# Designing a minibinder for an OsmC family protein

The target is an OsmC family protein from Lactobacillus acetotolerans: MSKYTVNSYLVDDGIQVKTEAGKHTIICDEGLSDGGKDSGPDPVEYLAAAVDSCISISVGEINKTRHLNIKKFHIENHVMFKKTGPSTAIVSEMNLKVSFDSSMSKEEKEKFMKQTALVSTVYQTVSRAVKINLTVE

The starting binder is an 83-residue minibinder: GESERRAASILEQLRELARLFESGDNASQVNRQLLALKLEYDELPDVEDDDLTSFFAAFMEYLENGRDEESEREVKAAFARLQ

Modelled complex:
């Protein structure tokens, strides 16, 4: 089993978070209206990006290995919330619209994306708590 | 013929991936590689290999059942039959 260590540091006297993942650094913040400085994506945007990236990397690796000549692969992710109280909400759904150029028919693209999502670990993990709907355009 | 050579190559790659699957290291990469081999196997004309067919059926069921413990045991058993 691979394990990851990710270190996150709250800035002094603020709400920005600097995270070190291996040699890489990311910045998480909030928008100005939410008390941040808009210096990076918010936590929900990072969650969505993680799902999109996992699927996209899986596509990229299979595309390379199988020589599928997939081009312009793109995911549009629409994140939906469900209220859990007067001032609380959680992410309830992600609606993924996928498009790409290839020689596949639409039916073949749909099958490919279904199978590819099955091997995408972050997608599989998040889908246990969040309803994820993937459509191919 | 060419299909038989490709099936033999798939089998050799599965044997290598069996060790990685058992260790649990790089699980996402291993599963993507297994799917890529399944896609190649599905495209081979005139190949009838019961062990490969059964392995890929077990692998797909494992993925579709959310990688549960019972399906994982079936994949491991299917790898063992390829040895």
């Amino acid at each position: 089993m691979s394990k990851y260590t990710v270190n996150s540091y709250l800035v002094d006297d603020g709400i920005q978070v600097k995270t070190e993942a291996g040699k890489h650094t990311i910045i998480c913040d909030e928008g100005l209206s939410d008390g941040g400085k808009d210096s990076g994506p918010d936590p929900v945007e990072y969650l969505a990006a993680a799902v999109d990236s996992c699927i996209s990397i899986s596509v990229g690796e299979i595309n390379k290995t199988r020589h599928l000549n997939i081009k312009k692969f793109h995911i549009e992710n629409h994140v939906m919330f469900k209220k859990t109280g007067p001032s609380t909400a959680i992410v309830s759904e992600m609606n993924l619209k996928v498009s790409f150029d290839s020689s596949m028919s639409k039916e073949e693209k749909e099958k490919f994306m279904k199978q590819t999502a099955l091997v995408s670990t972050v997608y599989q993990t998040v889908s246990r708590a969040v309803k994820i709907n993937l459509t191919v355009e | 013929g060419e299909s038989e050579r490709r099936a033999a190559s798939i089998l050799e790659q599965l044997r290598e991936l069996a060790r990685l699957f058992e260790s649990g290291d790089n699980a996402s990469q291993v599963n993507r590689q297994l799917l890529a081999l399944k896609l190649e196997y599905d495209e081979l004309p005139d190949v009838e290999d019961d062990d490969l067919t059964s392995f890929f059926a077990a692998f797909m069921e494992y993925l579709e059942n959310g990688r549960d413990e019972e399906s994982e045991r079936e994949v491991k058993a299917a790898f063992a039959r390829l040895q």

The binder's helix 2 lies across two helical stretches of the target, one including Ser58, Glu61, Ile62, Thr65 and Arg66, the other Gln115 and Val119. Helix 3 and the following loop reach toward the target's Leu118, Thr121 and Arg128. All structures and binding outcomes here are computed predictions, and none comes from an assay.

Each candidate is built on the best design so far, the current lead, and its replacements carry forward only if it takes over that role.

## Helix 2 and its surroundings

What would you expect Gly24 to Leu, Leu35 to Ile and Lys38 to Arg to do to binding? Leu35 nestles against the target's Ile62, Gln115 and Val119, Lys38 grazes its Gln115, and Gly24, in a loop, has no lasting contact.

They probably weaken it greatly, and no reliable bound arrangement emerges. Isoleucine branches close to the backbone and may fit this mostly nonpolar patch poorly, though any of the replacements could be responsible.

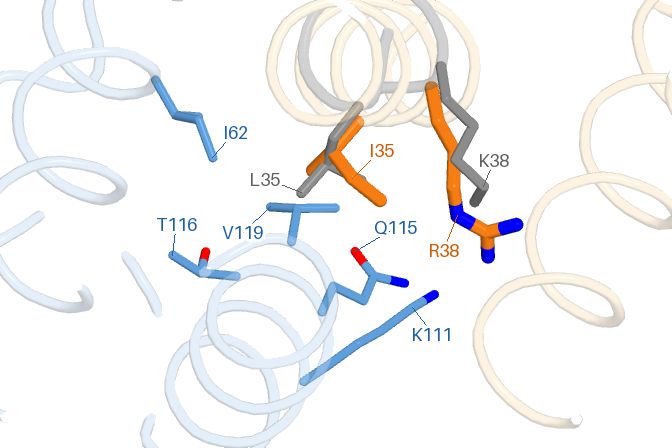
Leu35 to Ile and Lys38 to Arg near the target's Ile62, Gln115 and Val119, with old side chains gray, new ones orange and target residues blue. In every panel, a dashed line is a polar contact in that particular model; the discussion ignores those that don't recur across predictions.

Is Gln29 to His with Asp42 to Glu predicted to be an improvement? Both sit on helix 2, where Gln29 only brushes the target's Glu61 and Asp42 has no regular partner.

Yes, a large one, and this candidate becomes the current lead. His29 hydrogen-bonds to the target's Glu61, while Glu42 remains unengaged. The binder's Gln33 gains hydrogen bonds to the target's Glu61 and Thr65, and its Arg32 gains one to Ser58. This polar network is the likely benefit, although neither replacement is tried alone.

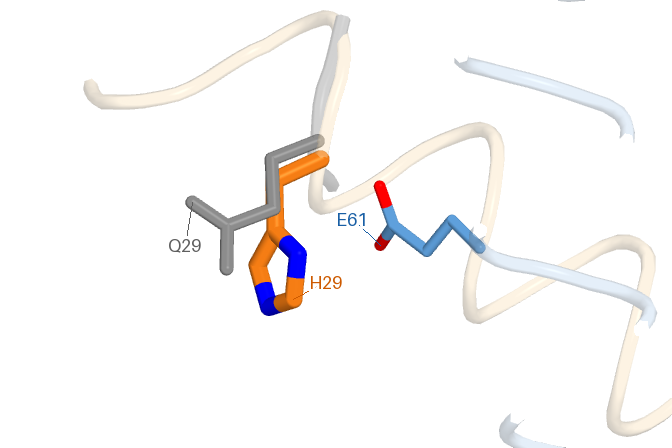
Gln29 to His beside the target's Glu61.

Does the binder hold more tightly or more loosely with Ser3 to Gly, Ser28 to Thr and His29 to Gln? Ser3, on helix 1, is out of contact, while Ser28 and His29 hydrogen-bond to the target's Thr121 and Glu61, respectively.

Much more loosely, the prediction says. Thr28 keeps its bond, but Gln29 hardly reaches the target's Glu61. The binder's Gln33 loses both hydrogen bonds, and its Arg67 loses one to the target's Thr121. Histidine may therefore help organize the neighboring contacts.

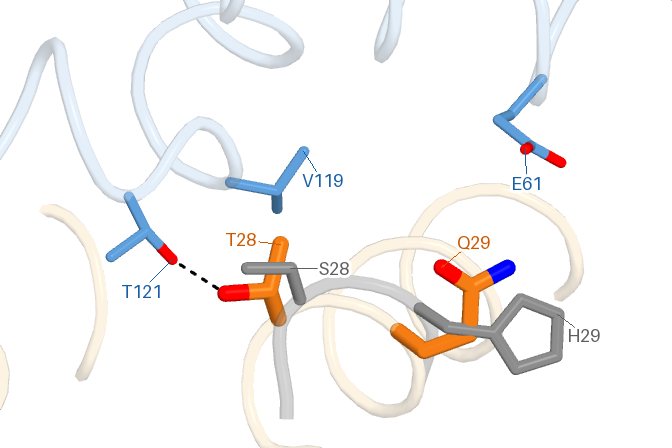
Ser28 to Thr and His29 to Gln with the target's Glu61, Val119 and Thr121.

Would Leu35 to Val and Met60 to Glu make the complex more or less stable? Leu35 lies against the target's Ile62, Gln115 and Val119, and Met60, on helix 3, rests on that same Gln115.

Far less stable, by prediction, with no dependable placement of the binder. Valine shortens a central side chain and glutamate puts charge where methionine packed, so either could be costly.

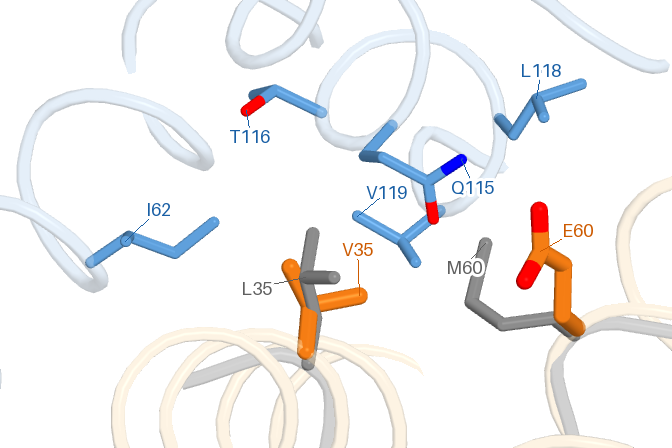
Leu35 to Val and Met60 to Glu near the target's Ile62, Gln115 and Val119.

Do Arg32 to Met and Glu64 to Val gain or lose affinity? Arg32 lies along the target's Ser58, Glu61 and Val119, hydrogen-bonding to Ser58 and forming a salt bridge with Glu61. Glu64, on helix 3, skims the target's Leu118.

They lose a great deal of predicted affinity. Met32 covers the same residues without either polar interaction, and Val64 still only skims. New hydrogen bonds to the target's Gln115 and Arg128 do not compensate, suggesting that arginine's charged tip matters.

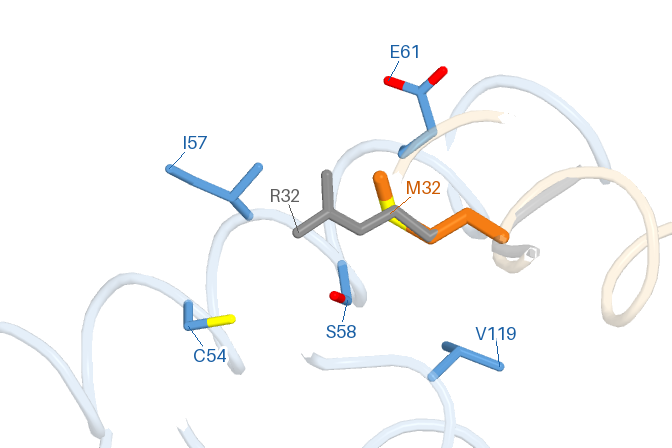
Arg32 to Met beside the target's Ser58, Glu61 and Val119.

## The loop after helix 3 and the face of helix 2

What is the expected effect of Ala18 to Gly, Ser28 to Asp and Arg67 to Phe? Ala18, on helix 1, has no steady contact. Ser28 and the loop residue Arg67 both hydrogen-bond to the target's Thr121, and Arg67 also bonds to its Leu118 backbone.

They are expected to enhance binding, and the current lead now carries all three. Gly18 stays out of contact, Asp28 keeps the hydrogen bond, and Phe67 settles against the target's Gln124. The binder's Glu42 now pairs with the target's Lys111, and its His29 and Leu35 add packing, while Arg32 leaves the target's Val119. The benefit may be spread over several adjustments.

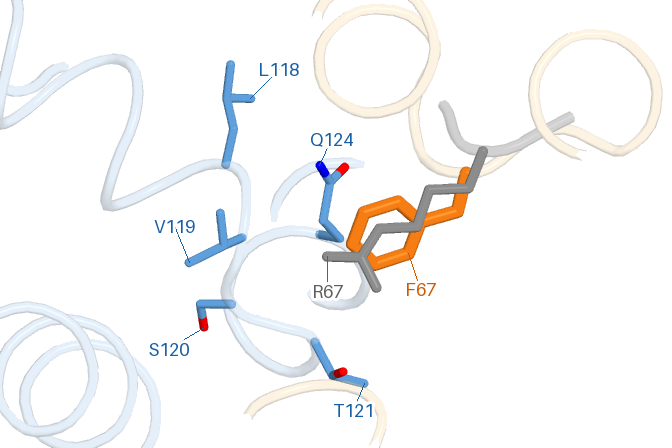
Arg67 to Phe near the target's Leu118, Thr121 and Gln124.

How might Arg32 to Phe, Gln33 to Ala and Glu40 to Asp change binding strength? Arg32 bonds to the target's Ser58 and Glu61, Gln33 to its Glu61 and Thr65, and Glu40 lies against its Arg66 in a salt bridge.

They probably weaken it sharply. Phe32 offers only packing, Ala33 loses contact, and the shorter Asp40 retains just the salt bridge. The binder's His29 also lets go, so the target's Glu61 loses all three polar partners, a plausible cause.

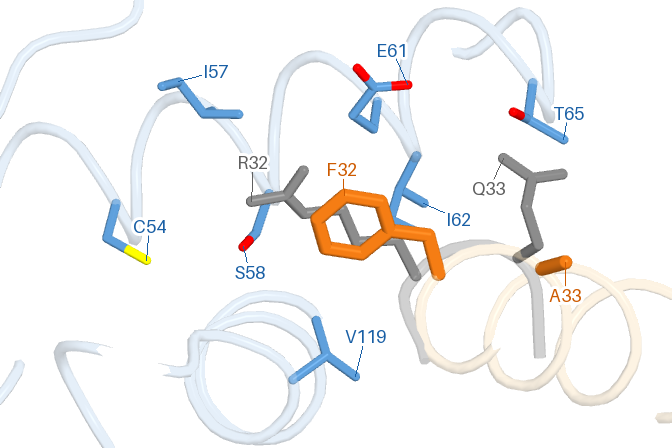
Arg32 to Phe and Gln33 to Ala facing the target's Ser58, Glu61 and Thr65.

Would Glu43 to Gln, Leu63 to Asn and Phe67 to Gln improve on the current lead? Glu43, on helix 2, pairs with the target's Arg66. Leu63, on helix 3, covers the target's Leu118 and Val119, and Phe67 leans on its Gln124.

No, they are a predicted step backward. Neutral Gln43 loses the salt bridge, and polar Asn63 leaves the target's Val119, though the binder's Phe59 now touches it. Gln67 preserves its contact, so the other two replacements are likelier causes.

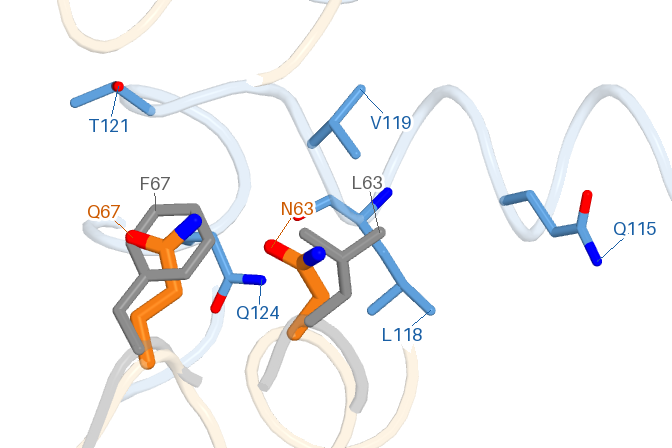
Leu63 to Asn and Phe67 to Gln with the target's Leu118, Val119 and Gln124.

Is binding tighter or looser with Lys38 to Pro, Glu42 to Ser and Phe67 to Trp? The target's Lys111 sits near the like-charged Lys38 and pairs with Glu42, while its Gln124 supports Phe67.

Much looser in the model. Trp67 spreads over the target's Val119, Ser120, Thr121 and Gln124 and hydrogen-bonds to its Leu118 backbone, but Pro38 and Ser42 make no lasting contact. Proline lacks the backbone hydrogen a helix needs, so a disturbed helix 2 and the lost salt bridge may outweigh the added contacts.

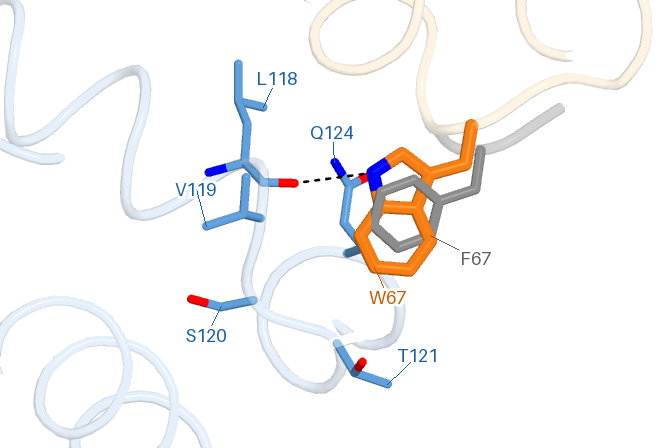
Phe67 to Trp beside the target's Leu118, Val119, Ser120, Thr121 and Gln124.

If Gly24 to Arg, Asp25 to Gln and Ala36 to Trp went in, would the complex be more or less stable? In the loop before helix 2, Gly24 grazes the target's Lys3 and Asp25 forms a salt bridge with it. Ala36 fits against the target's Thr65 and Arg66.

Its computed stability falls steeply. Arg24 has no partner, Gln25 trades the salt bridge for a backbone hydrogen bond, and Trp36 rests only on the target's Arg66. The binder's Gln33 and Leu35 lose the target's Thr65 and Ile62, respectively, as if the bulky ring wedged the helices apart.

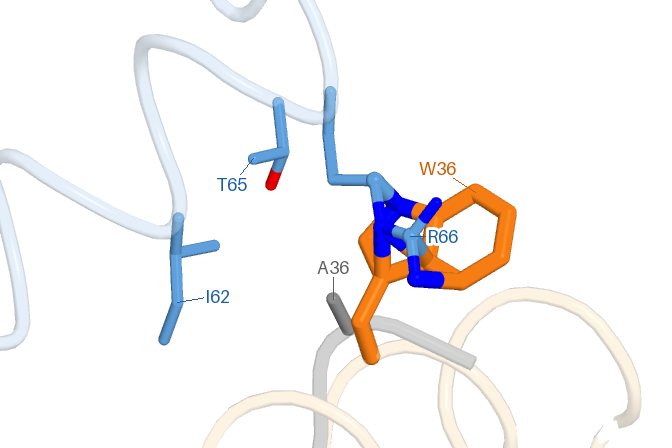
Ala36 to Trp against the target's Ile62, Thr65 and Arg66.

Is affinity gained or lost with Glu40 to Met, Leu63 to Ile and Phe67 to Trp? Glu40 pairs with the target's Arg66, Leu63 covers its Leu118 and Val119, and Phe67 meets its Gln124.

Predicted affinity is lost. Ile63 keeps leucine's contacts and Trp67 again adds several, but Met40 touches the target's Arg66 without balancing its charge. The missing salt bridge is a reasonable suspect, though tryptophan itself could carry a cost.

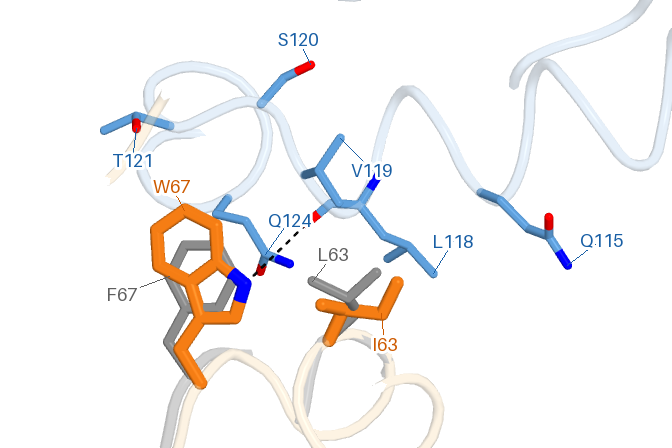
Leu63 to Ile and Phe67 to Trp near the target's Leu118, Val119, Thr121 and Gln124.

What effect should Asp28 to Tyr and Leu39 to Phe have? On helix 2, Asp28 hydrogen-bonds to the target's Thr121, and Leu39 sits against its Phe112.

They are expected to diminish binding greatly. Tyr28 gives up the hydrogen bond and merely brushes the target's Lys3, Tyr4 and Thr121. Phe39 touches the target's Ile62 and Gln115 as well as Phe112. The lost bond, or crowding by either ring, could explain the result.

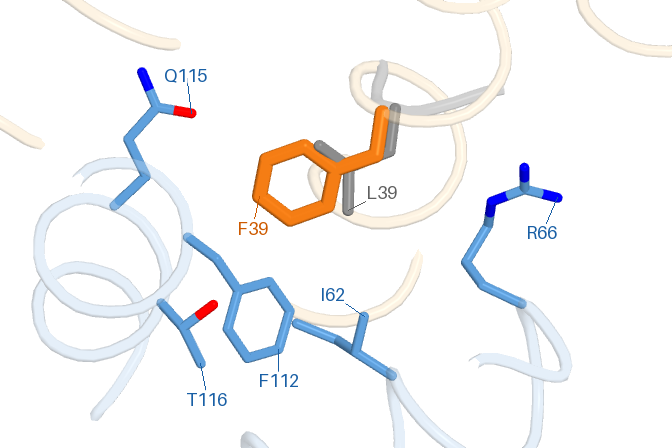
Leu39 to Phe among the target's Ile62, Phe112 and Gln115.

## The loops and the start of helix 2

What, if anything, would Phe67 to Leu alone do to binding? The phenyl ring currently lies against the target's Gln124.

Probably nothing, so the current lead keeps phenylalanine. Leu67 makes the same contact, although the binder's His29 loses its packing against the target's Glu61. An aromatic ring appears unnecessary here.

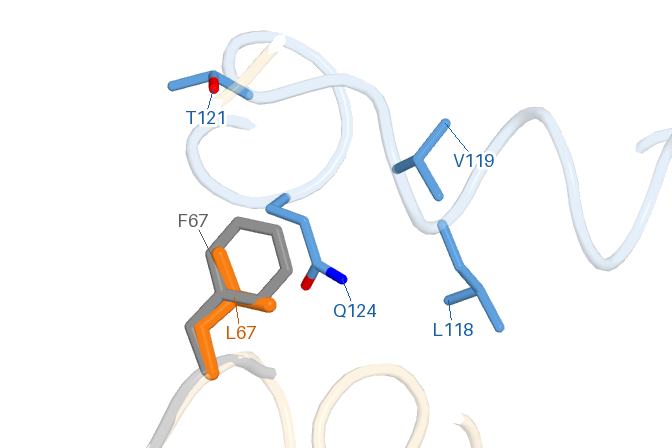
Phe67 to Leu near the target's Leu118, Val119, Thr121 and Gln124.

Are Gly18 to Ala, Asp28 to Ser and His29 to Arg an improvement? Gly18 is out of contact, Asp28 bonds to the target's Thr121, and His29 both bonds to and rests on its Glu61.

No, the prediction is a step back. Ala18 remains unengaged and Ser28 keeps the bond, but Arg29 scarcely reaches the target's Glu61, despite their opposite charges. The binder's Gln33 loses both hydrogen bonds, as it did with Gln29, which suggests that histidine's shape matters.

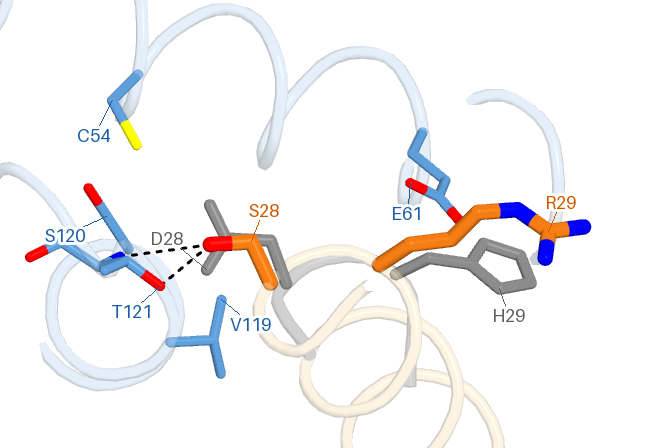
Asp28 to Ser and His29 to Arg with the target's Glu61 and Thr121.

Do Phe55 to Leu and Phe67 to Gly tighten or loosen binding? Phe55, on helix 3, has no regular target contact, whereas Phe67 touches the target's Gln124.

They are predicted to loosen it. Neither new residue engages the target. Glycine removes the side chain that met the target's Gln124, and Leu55 might also alter the binder's own packing.

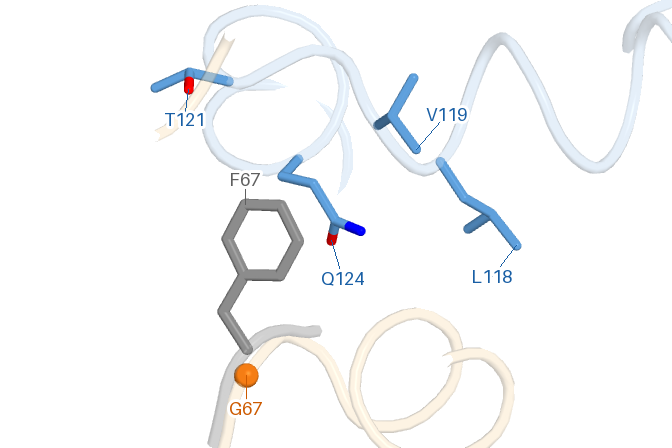
Phe67 to Gly near the target's Leu118, Val119, Thr121 and Gln124.

Would Asp25 to Glu, Asn31 to Ala and Phe67 to Gly leave the complex more or less stable? Asp25 pairs with the target's Lys3, Asn31 on helix 2 touches its Val119, and Phe67 meets its Gln124.

Less stable, as modelled. Ala31 still touches the target's Val119, but Glu25 and Gly67 lose their partners. This second setback with Gly67 hints that a side chain is useful there, though the lost salt bridge may contribute.

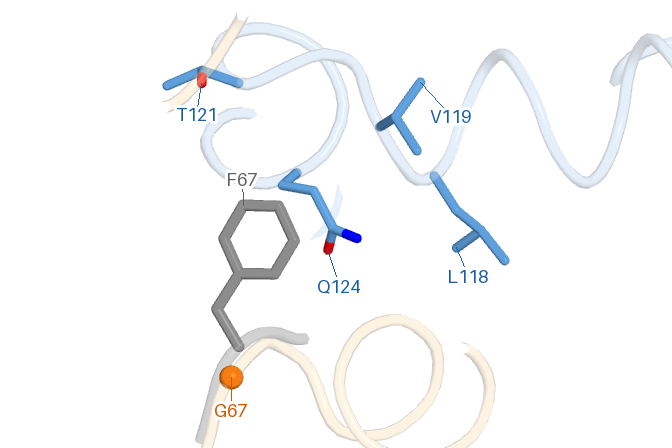
Phe67 to Gly beside the target's Leu118, Thr121 and Gln124.

Does Asn31 to Arg alone gain or lose affinity? Asn31 lies against the target's Val119 without hydrogen-bonding to it.

It gains predicted affinity, and Arg31 joins the current lead. Arginine preserves the packing and adds hydrogen bonds to the target's Val119 backbone and Thr121. The credit belongs to this replacement, probably because its long stem covers a nonpolar surface while its tip reaches polar atoms beyond.

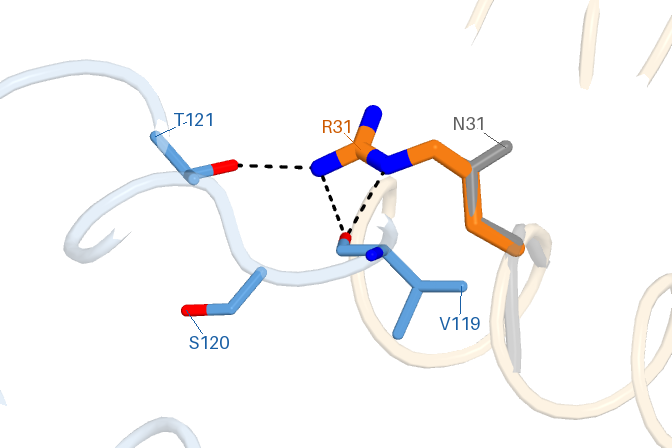
Asn31 to Arg beside the target's Val119, Ser120 and Thr121.

What should we expect from Arg32 to Ile with Gln33 to Arg? Arg32 bonds to the target's Ser58 and Glu61, and Gln33 to its Glu61 and Thr65.

Binding is expected to diminish. Ile32 lies against the target's Ser58, Glu61 and Ile62 without polar bonds, and Arg33 finds no steady partner. Moving the positive charge one position along apparently cannot rebuild the network.

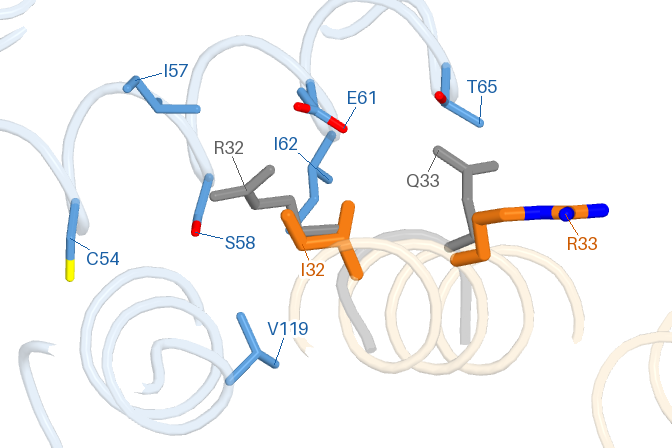
Arg32 to Ile and Gln33 to Arg facing the target's Ser58, Glu61, Ile62 and Thr65.

Would Gly24 to Gln change the strength of binding? This loop glycine makes only glancing contact with the target's Met1.

Probably not, and the current lead stands. Gln24 has no lasting contact, which suggests that this position contributes little to the interface.

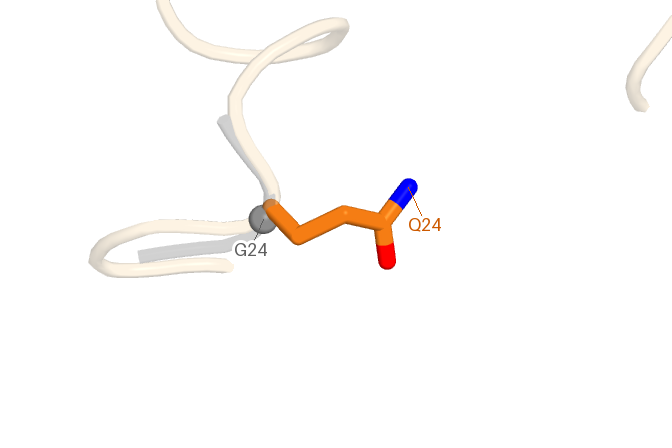
Gly24 to Gln, with no target residue close enough to be drawn.

## What this target wants from a binder

The best design overall, predicted to bind far better than the start, carries Ala18 to Gly, Ser28 to Asp, Gln29 to His, Asn31 to Arg, Asp42 to Glu and Arg67 to Phe: GESERRAASILEQLRELGRLFESGDNADHVRRQLLALKLEYEELPDVEDDDLTSFFAAFMEYLENGFDEESEREVKAAFARLQ

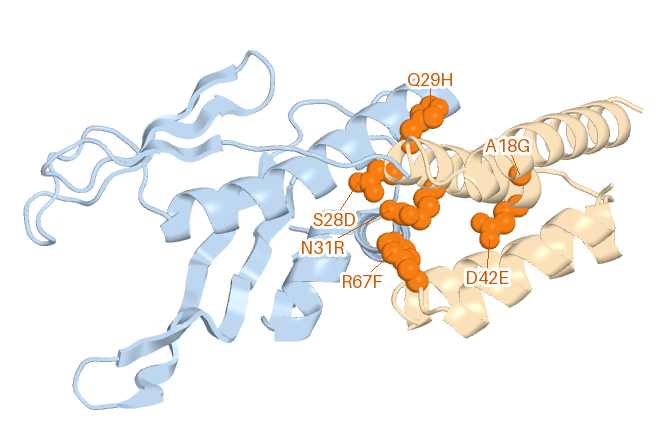
The final complex, with the target pale blue, the binder pale orange and side chains that differ from the start as orange spheres.

The predictions favor a nonpolar center flanked by well-placed polar groups. In the center, the binder's Leu35, Leu39, Met60 and Leu63 cover the target's Ile62, Phe112, Gln115, Leu118 and Val119, with a small Ala36 facing its Thr65 and Arg66.

Around the target's Glu61, they favor His29, Arg32 and Gln33 as hydrogen-bonding partners, with Arg32 also supplying positive charge. The target's Arg66 suits acidic side chains at binder positions 40 and 43. Its Thr121 suits a small hydrogen-bonding residue at 28 together with Arg31, the only replacement predicted to help on its own. At binder position 67, phenylalanine and leucine serve about equally against the target's Gln124.

The predictions argue against nonpolar residues at binder position 32, isoleucine or valine at 35, bulky rings at 28, 36 or 39, proline within helix 2, glycine at 67 and removal of the charges facing the target's Arg66. These cautions come from combined replacements, so they are less certain position by position. Extra contacts appear to count for little when they come at the expense of the polar network or the fit of helix 2.